Q: The target is ribosome hibernation promoting factor from a candidate division Zixibacteria bacterium: MELRITGRRLDLTPEIKDYAETAVAGLDRFFDKIIDTHLILEVEKHRMRAELSVSVHGQQLIAHAETDDLYISIDDVVDKMQRQLKKYNAKMKDYRGMTDEEKKNLAMKLTEEIRENQDQL

The starting antibody Fv, numbered sequentially along each chain, is: VH: QVQLKQSDAELVKPGASVKISCKASGYGFNRFGMHWVKQKPEQGLDWIGYIMPKRGKTKYNEKFKDKVTLTADKSSSTASMHLNSLTSEDSAVYFCKRTDVFHYYWGQGTTLTVSS VL: DILMTQSHKFMSTSVGDRVSITCKASQDVGTTLAWYQQKPGRSPKVLIYSASSRKTGVPDRFTGSGSGTDFTLTISNVQSEDLTDYFCQQEEKWPLTFGVGTKLELK

Predicted starting complex, target first:
């Protein structure tokens, strides 16, 4: 699993990078096929926004969090992604034995379903 | 309000060990790194290292890795720095600090004097 | 390690003057640089973070500028309480490093 971190209107100190890397690293236990992760950290006035995207089977899961504390926003976005990955992994297990094309189609359907339902979390 | 209150000044003999503490209040102690800084008169500031209390993860400046051990007690919100095998070169003021995006919090400093 | 150099250990000025304190990094630190003020017997107080952002509560006579390797703290209309020590610090890479400081003195 590779993590890219982007800062917008925010200097990425080595402490911030270490915090983010540790928080995101825990996601491997929920899905072992994670290829890429991208964390975008943004500051606007006193609003600290975190966006985390995770690539699974050629599709993306995306989570957002915003608080007045950057490290809380990082924790929250990782927790939201963890819940999405648990749901995704549980549904993918129900369809073992699929061809690669069937997996791709299911992954697209499931990631769309998860995105549509994230406002209800 | 965020406060970092450090333990009192210490006068110790060479060869001894000492523990300097930093009690935090007013923020979520477990989520933020606690940094330690050494200041000798006329020699400026040296960053010693930090500890992330959530998992006890540490990073040390290579200059101090054999001198210093950093710990954190989550239940008392207290970070501690243990210095071993003290010499006169360890005489300094030691600060704990915590930084976030908009705030830079420093303890009041702890003076360590190593005298024979 | 990134060496932070403040070329003047001492600078003389008068109340009401404008003074500029410089800091040079041995490697590119982008804008990840802070300026501190320290009075005798006290802990450091941040004035400027991210090279040019003034900390809340710091008078607007303090300004920071620069990026990369060359940084400047400028104090306009120097006040008597400003006659103390100033340090730069980089927060771009481990280990974090400080300049040795510049003491601002009365002429």
């Amino acid at each position: 699993m590779e993590l890219r971190i982007t800062g917008r209107r925010l200097d990425l100190t080595p402490e911030i990078k270490d915090y983010a890397e540790t928080a995101v690293a825990g996601l491997d236990r929920f899905f072992d096929k994670i290829i890429d992760t991208h964390l975008i950290l943004e500051v606007e006035k006193h609003r600290m926004r975190a966006e985390l995207s995770v690539s699974v089977h050629g599709q993306q899961l995306i989570a957002h969090a915003e608080t007045d504390d950057l490290y809380i926003s990082i924790d929250d976005v990782v927790d939201k992604m963890q819940r999405q990955l648990k749901k995704y992994n549980a549904k993918m297990k129900d369809y073992r034995g699929m061809t690669d094309e069937e997996k791709k189609n299911l992954a697209m359907k499931l990631t769309e379903e998860i995105r549509e339902n994230q406002d209800q979390l | 309000q965020v406060q970092l209150k450090q333990s009192d000044a210490e006068l110790v003999k060479p060869g001894a060990s000492v523990k300097i503490s930093c009690k935090a209040s007013g923020y979520g102690f477990n989520r933020f790194g606690m940094h330690w800084v050494k200041q000798k008169p006329e020699q400026g500031l040296d960053w010693i290292g930090y500890i992330m209390p959530k998992r006890g993860k540490t990073k040390y400046n290579e200059k101090f890795k054999d001198k210093v051990t950093l710990t954190a007690d989550k239940s008392s919100s207290t970070a501690s720095m243990h210095l071993n095998s003290l010499t006169s070169e360890d005489s300094a003021v030691y600060f704990c600090k915590r930084t976030d995006v908009f705030h830079y919090y420093w303890g009041q400093g702890t003076t360590l004097t190593v005298s024979s | 390690d990134i060496l932070m150099t403040q070329s003047h250990k001492f600078m003389s000025t008068s109340v009401g003057d404008r003074v500029s304190i410089t800091c040079k990094a041995s490697q590119d630190v982008g804008t990840t640089l802070a300026w501190y003020q320290q009075k005798p017997g006290r802990s450091p107080k941040v004035l400027i973070y991210s090279a040019s952002s003034r900390k809340t509560g710091v008078p607007d006579r303090f300004t920071g500028s620069g990026s990369g390797t060359d940084f400047t703290l400028t104090i306009s209309n120097v006040q008597s309480e400003d006659l103390t020590d100033y340090f730069c610090q980089q927060e771009e890479k481990w280990p974090l490093t400080f300049g040795v400081g510049t003491k601002l003195e009365l002429k």

A: All structures and binding outcomes here are computed, not measured.

Q: Heavy-chain R98 has no steady target contact, and light-chain S50 hydrogen-bonds to target D11. After R98->V + S50->N, how well does the antibody bind?

A: Probably far less well. No reliable complex emerges, so contacts cannot explain why. R98 may support the CDR-H3 loop, but either mutation could be responsible.

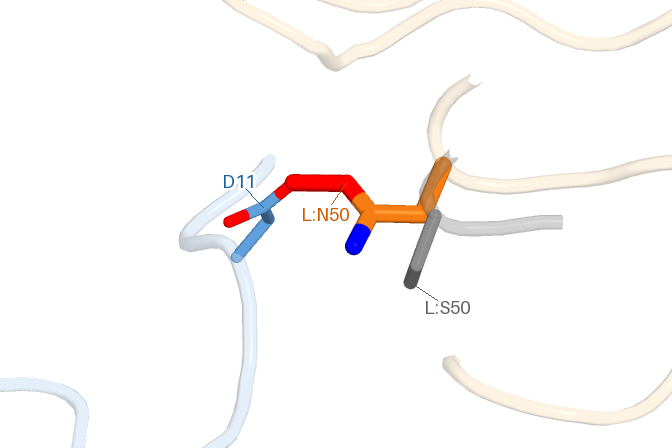
Light-chain S50->N beside target D11, with the old side chain gray, the new one orange and target residues blue. Only one of the repeated predictions is pictured each time, with dashes for its possible hydrogen bonds; the discussion ignores those that don't recur across predictions.

Q: Heavy-chain Y50 hydrogen-bonds to target D18, and heavy-chain F102 rests against target V43 and M48. Is Y50->P + F102->R an improvement or a regression?

A: A large predicted regression, with no dependable pose. Proline may distort its strand, and arginine may suit that nonpolar patch poorly.

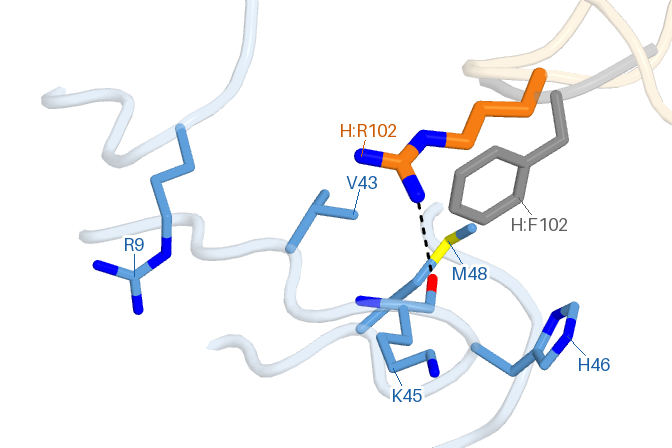
Heavy-chain F102->R near target V43, K45 and M48.

Q: Light-chain S50 bonds to target D11, while light-chain E91 grazes target T13 and P14. Your call on S50->L + E91->R: keep, cut or indifferent?

A: Indifferent; predicted binding is flat, so the parent sequence stays. L50 lies against target R9, L10 and D11, keeping a backbone hydrogen bond to D11, and R91 forms a salt bridge with D11. Lost hydrogen bonds, from heavy-chain Y50 to target D18 and light-chain T31 to target D11, may offset these gains.

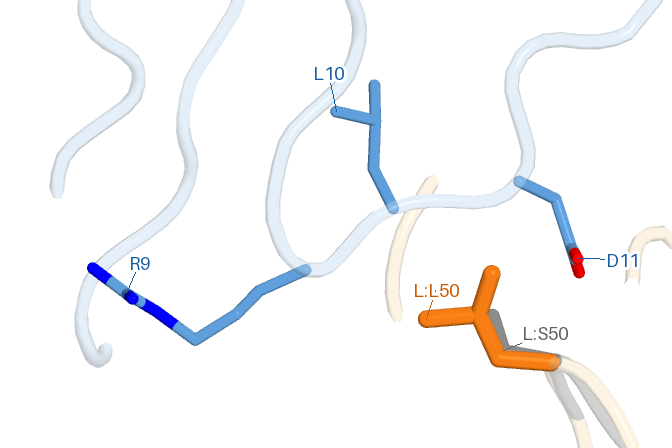
Light-chain S50->L by target R9, L10 and D11, with the old binder laid onto the new pose.

Q: Light-chain E91 and L96 both brush target P14. Does E91->P + L96->R lose affinity?

A: Yes, the predicted loss is large, and the binding position becomes uncertain. Proline could bend CDR-L3, or arginine could disturb the nearby junction of the antibody's chains.

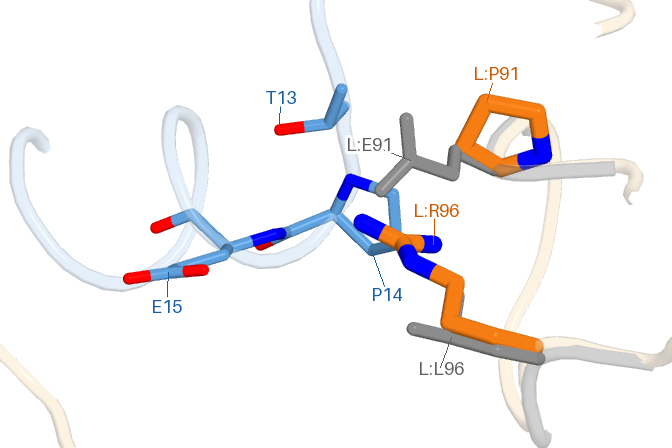
Light-chain E91->P + L96->R laid onto the earlier pose, near target T13, P14 and E15.

Q: Heavy-chain R31 leans on target I72, and heavy-chain F102 on target V43 and M48. What does R31->S + F102->D do to binding?

A: Negative, strongly so in the prediction, which finds no convincing complex. Serine may be too short to reach I72, and aspartate puts a charge beside nonpolar side chains.

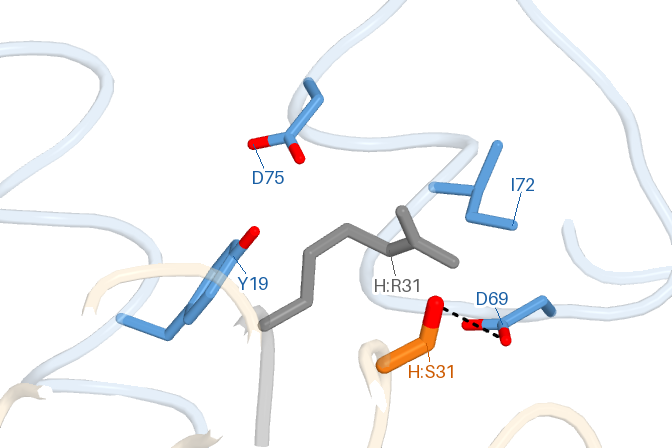
Heavy-chain R31->S near target Y19, D69, I72 and D75.

Q: Take heavy-chain Y50, bonded to target D18, and F102 again. How well does the Y50->L + F102->I mutant bind?

A: Probably less well than the parent sequence. L50 touches target E15 but cannot hydrogen-bond to D18, a plausible cost. I102 retains target M48, while heavy-chain V101 picks up target V43.

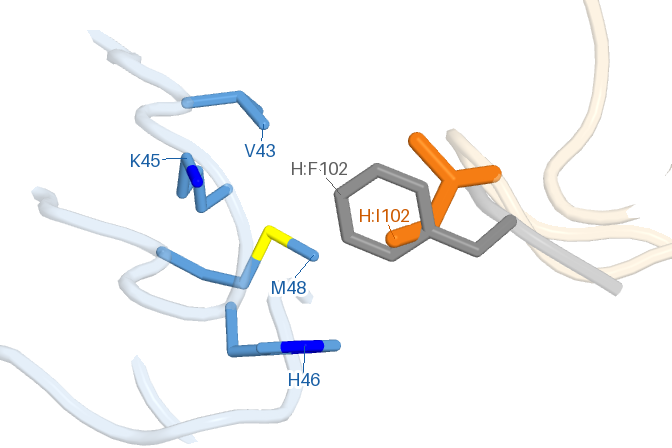
Heavy-chain F102->I near target V43 and M48.

Q: Heavy-chain N30 makes no lasting contact, and heavy-chain K57 just reaches target T22. Is N30->D + K57->I a step forward or back?

A: A predicted step forward, and this becomes the parent sequence. I57 settles against target D18 and T22, heavy-chain Y50 and M52 gain contact with target E15, and heavy-chain K54 with target Y19. A branched nonpolar side chain may fit this helix face better than flexible lysine, though D30, still out of contact, could contribute.

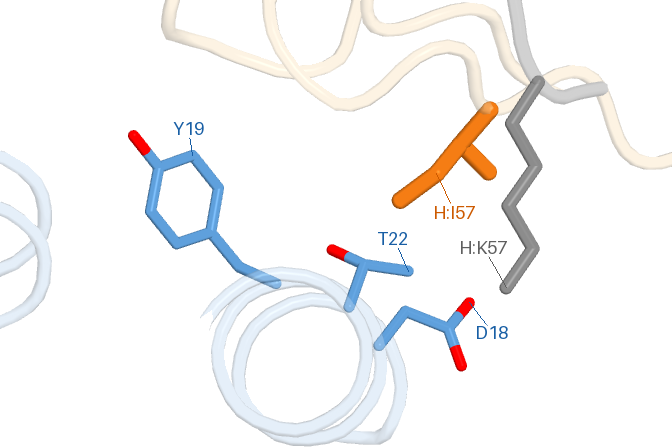
Heavy-chain K57->I beside target D18, Y19 and T22.

Q: Heavy-chain R55 covers target Y19, T22 and A23 and salt-bridges to D75. Light-chain W94 covers target P14, E15 and D18, hydrogen-bonding to D18. Keep, cut or indifferent on R55->Y + W94->T?

A: Cut; predicted binding worsens. Y55 keeps the packing but loses the salt bridge, while heavy-chain K54 gains one to D75. T94 reaches only P14, so losing tryptophan's broad ring and hydrogen bond is a likely cost.

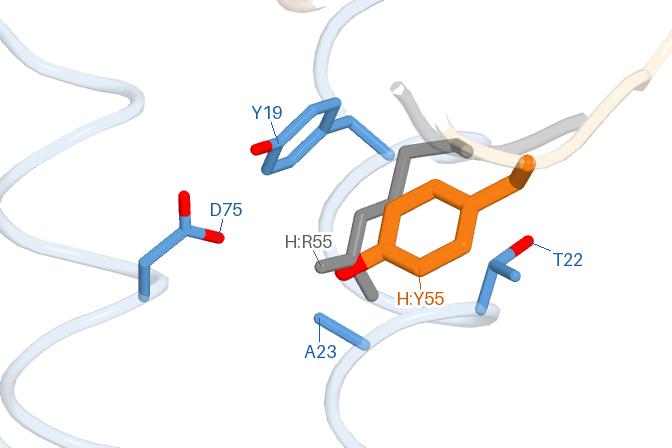
Heavy-chain R55->Y among target Y19, T22, A23 and D75.

Q: Light-chain E92 skims target P14 and K17. With heavy-chain R55 still paired to target D75, does R55->Y + E92->N lose affinity?

A: No, predicted affinity is preserved, and the parent sequence stands. Y55 keeps its packing and hydrogen-bonds to D75, heavy-chain K54 bridges to D75, and N92 only skims P14. Tyrosine seems tolerable here, which points toward W94->T in the previous mutant.

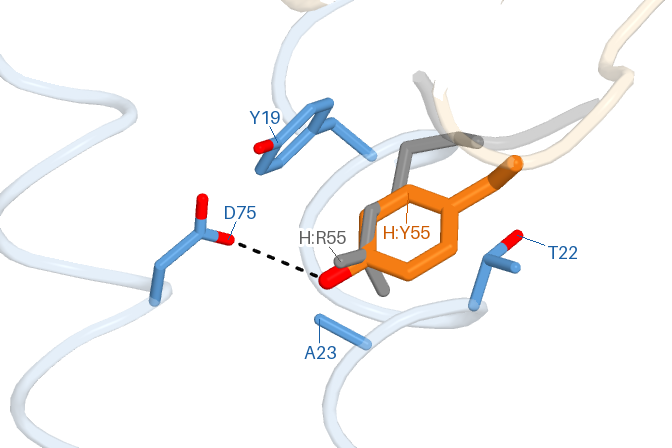
Heavy-chain R55->Y with target Y19, T22, A23 and D75.

Q: Heavy-chain T99 has only glancing contact with target E15, as light-chain E92 does with target P14 and K17. The effect of T99->V + E92->N?

A: Positive, as predicted, and both mutations are carried forward. V99 and N92 remain marginal to the interface, so contacts do not explain the gain. Valine may help shape CDR-H3, but neither mutation appears alone.

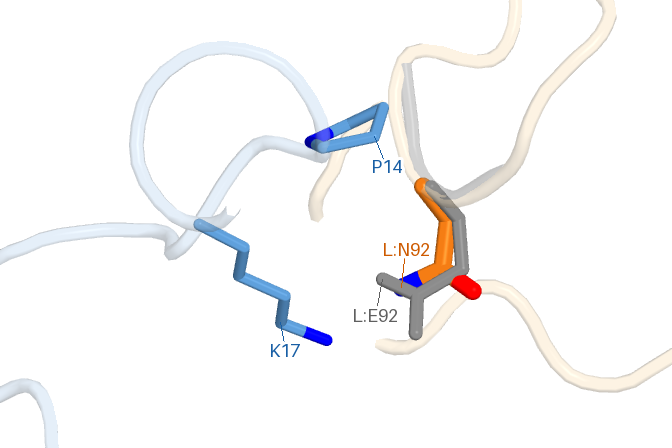
Light-chain E92->N near target P14 and K17.

Q: Heavy-chain G33 makes a backbone hydrogen bond to target E15, and heavy-chain F102 still sits on target V43 and M48. How does G33->Y + F102->M bind?

A: Probably far less well. Y33 contacts target E15 and Y19 and bonds to Y19's backbone, but heavy-chain Y50 and M52 lose E15, and heavy-chain K54 loses Y19. M102 only grazes its patch. The added ring may crowd its neighbors off the helix.

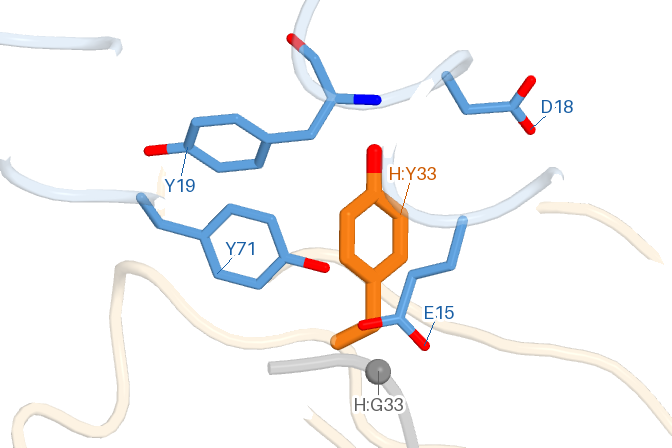
Heavy-chain G33->Y among target E15, D18, Y19 and Y71.

Q: Heavy-chain F32 lies against target Y71, and heavy-chain D100 has no stable contact. Is F32->Y + D100->H an improvement or a regression?

A: A predicted improvement, giving a new parent sequence. Y32 keeps Y71 and hydrogen-bonds to target D69, while H100 nestles against target L70 and Y71. Heavy-chain R31 gains a hydrogen bond to target Y19 and a salt bridge to D75, though heavy-chain F102 loses target V43. The added hydroxyl and the removal of a negative charge plausibly both suit this acidic, aromatic region.

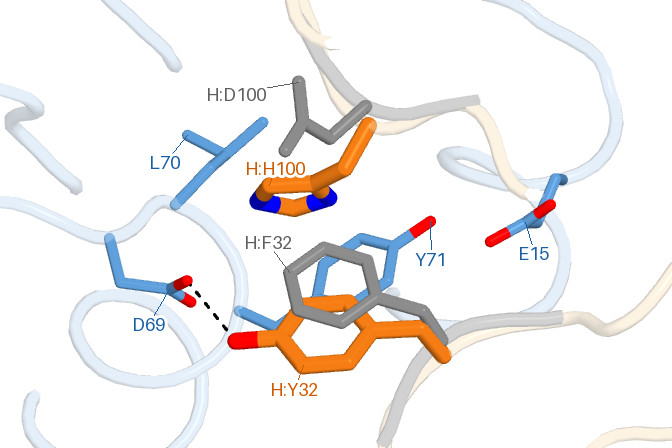
Heavy-chain F32->Y + D100->H beside target D69, L70 and Y71.

Q: Heavy-chain F29 makes no steady contact, and heavy-chain F102 now rests only on target M48. Your call on F29->I + F102->A?

A: Indifferent; expected binding is flat, and neither is adopted. Neither new residue holds the target. Heavy-chain R31 loses target Y19 and Y71, while heavy-chain K54 bridges to target D75. The F102 ring seems dispensable in this parent sequence, which cautions against blaming earlier losses on its removal alone.

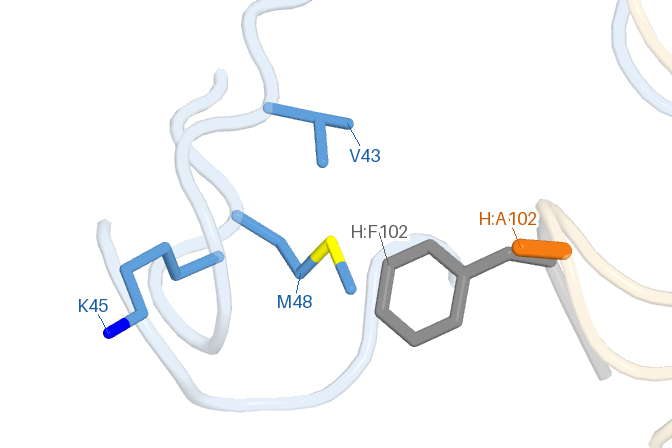
Heavy-chain F102->A near target V43, K45 and M48.

Q: Heavy-chain Y50 touches target E15 and hydrogen-bonds to D18, and heavy-chain K59 salt-bridges to D18. Does Y50->F + K59->I lose affinity?

A: Yes, it is predicted to. F50 keeps E15, but I59 hardly reaches D18, and heavy-chain G33 loses its bond to target E15. Stripping polar partners from the D18 carboxylate is the likely cause.

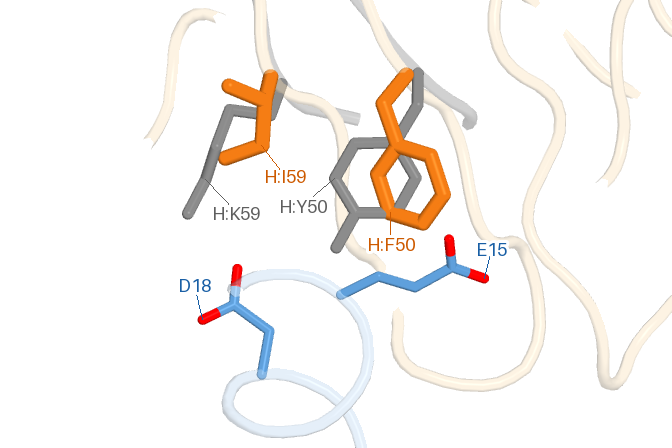
Heavy-chain Y50->F + K59->I beside target E15 and D18.

Q: Which design is best overall?

A: The one carrying heavy-chain N30->D + F32->Y + K57->I + T99->V + D100->H and light-chain E92->N. It is predicted to bind far better than the start, with a confidently modelled interface: VH: QVQLKQSDAELVKPGASVKISCKASGYGFDRYGMHWVKQKPEQGLDWIGYIMPKRGITKYNEKFKDKVTLTADKSSSTASMHLNSLTSEDSAVYFCKRVHVFHYYWGQGTTLTVSS VL: DILMTQSHKFMSTSVGDRVSITCKASQDVGTTLAWYQQKPGRSPKVLIYSASSRKTGVPDRFTGSGSGTDFTLTISNVQSEDLTDYFCQQENKWPLTFGVGTKLELK

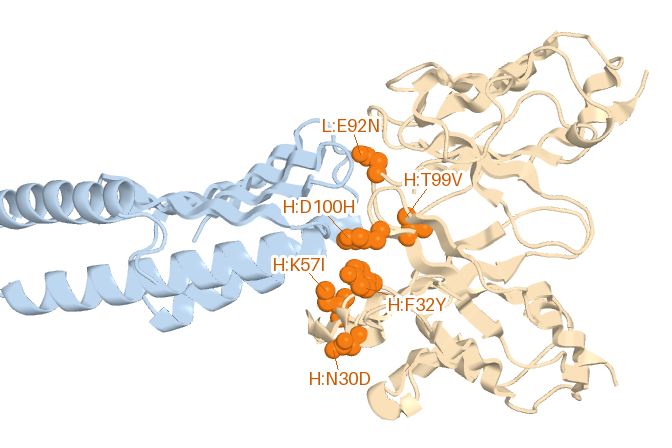
The whole final complex, target pale blue and binder pale orange, with side chains that differ from the start as orange spheres.

Q: What does this target want from a binder?

A: The predictions favor polar partners for its acidic residues. Target D18 takes heavy-chain Y50 and K59 and light-chain W94; target E15 takes heavy-chain H35 and the G33 backbone. Target D75 pairs with heavy-chain R31 and R55, target D69 with heavy-chain Y32, and target D11 with light-chain T31 and S50.

They also favor close packing: branched heavy-chain I57 by target T22, heavy-chain M52 by target Y19, the heavy-chain H100 ring by target L70 and Y71, and nonpolar heavy-chain V101 by target V43 and M48.

They argue against removing D18's partners, bulk at heavy-chain 33, charge at heavy-chain 102, and proline at heavy-chain 50 or light-chain 91. Every mutation comes in a pair, so these individual preferences remain inferences.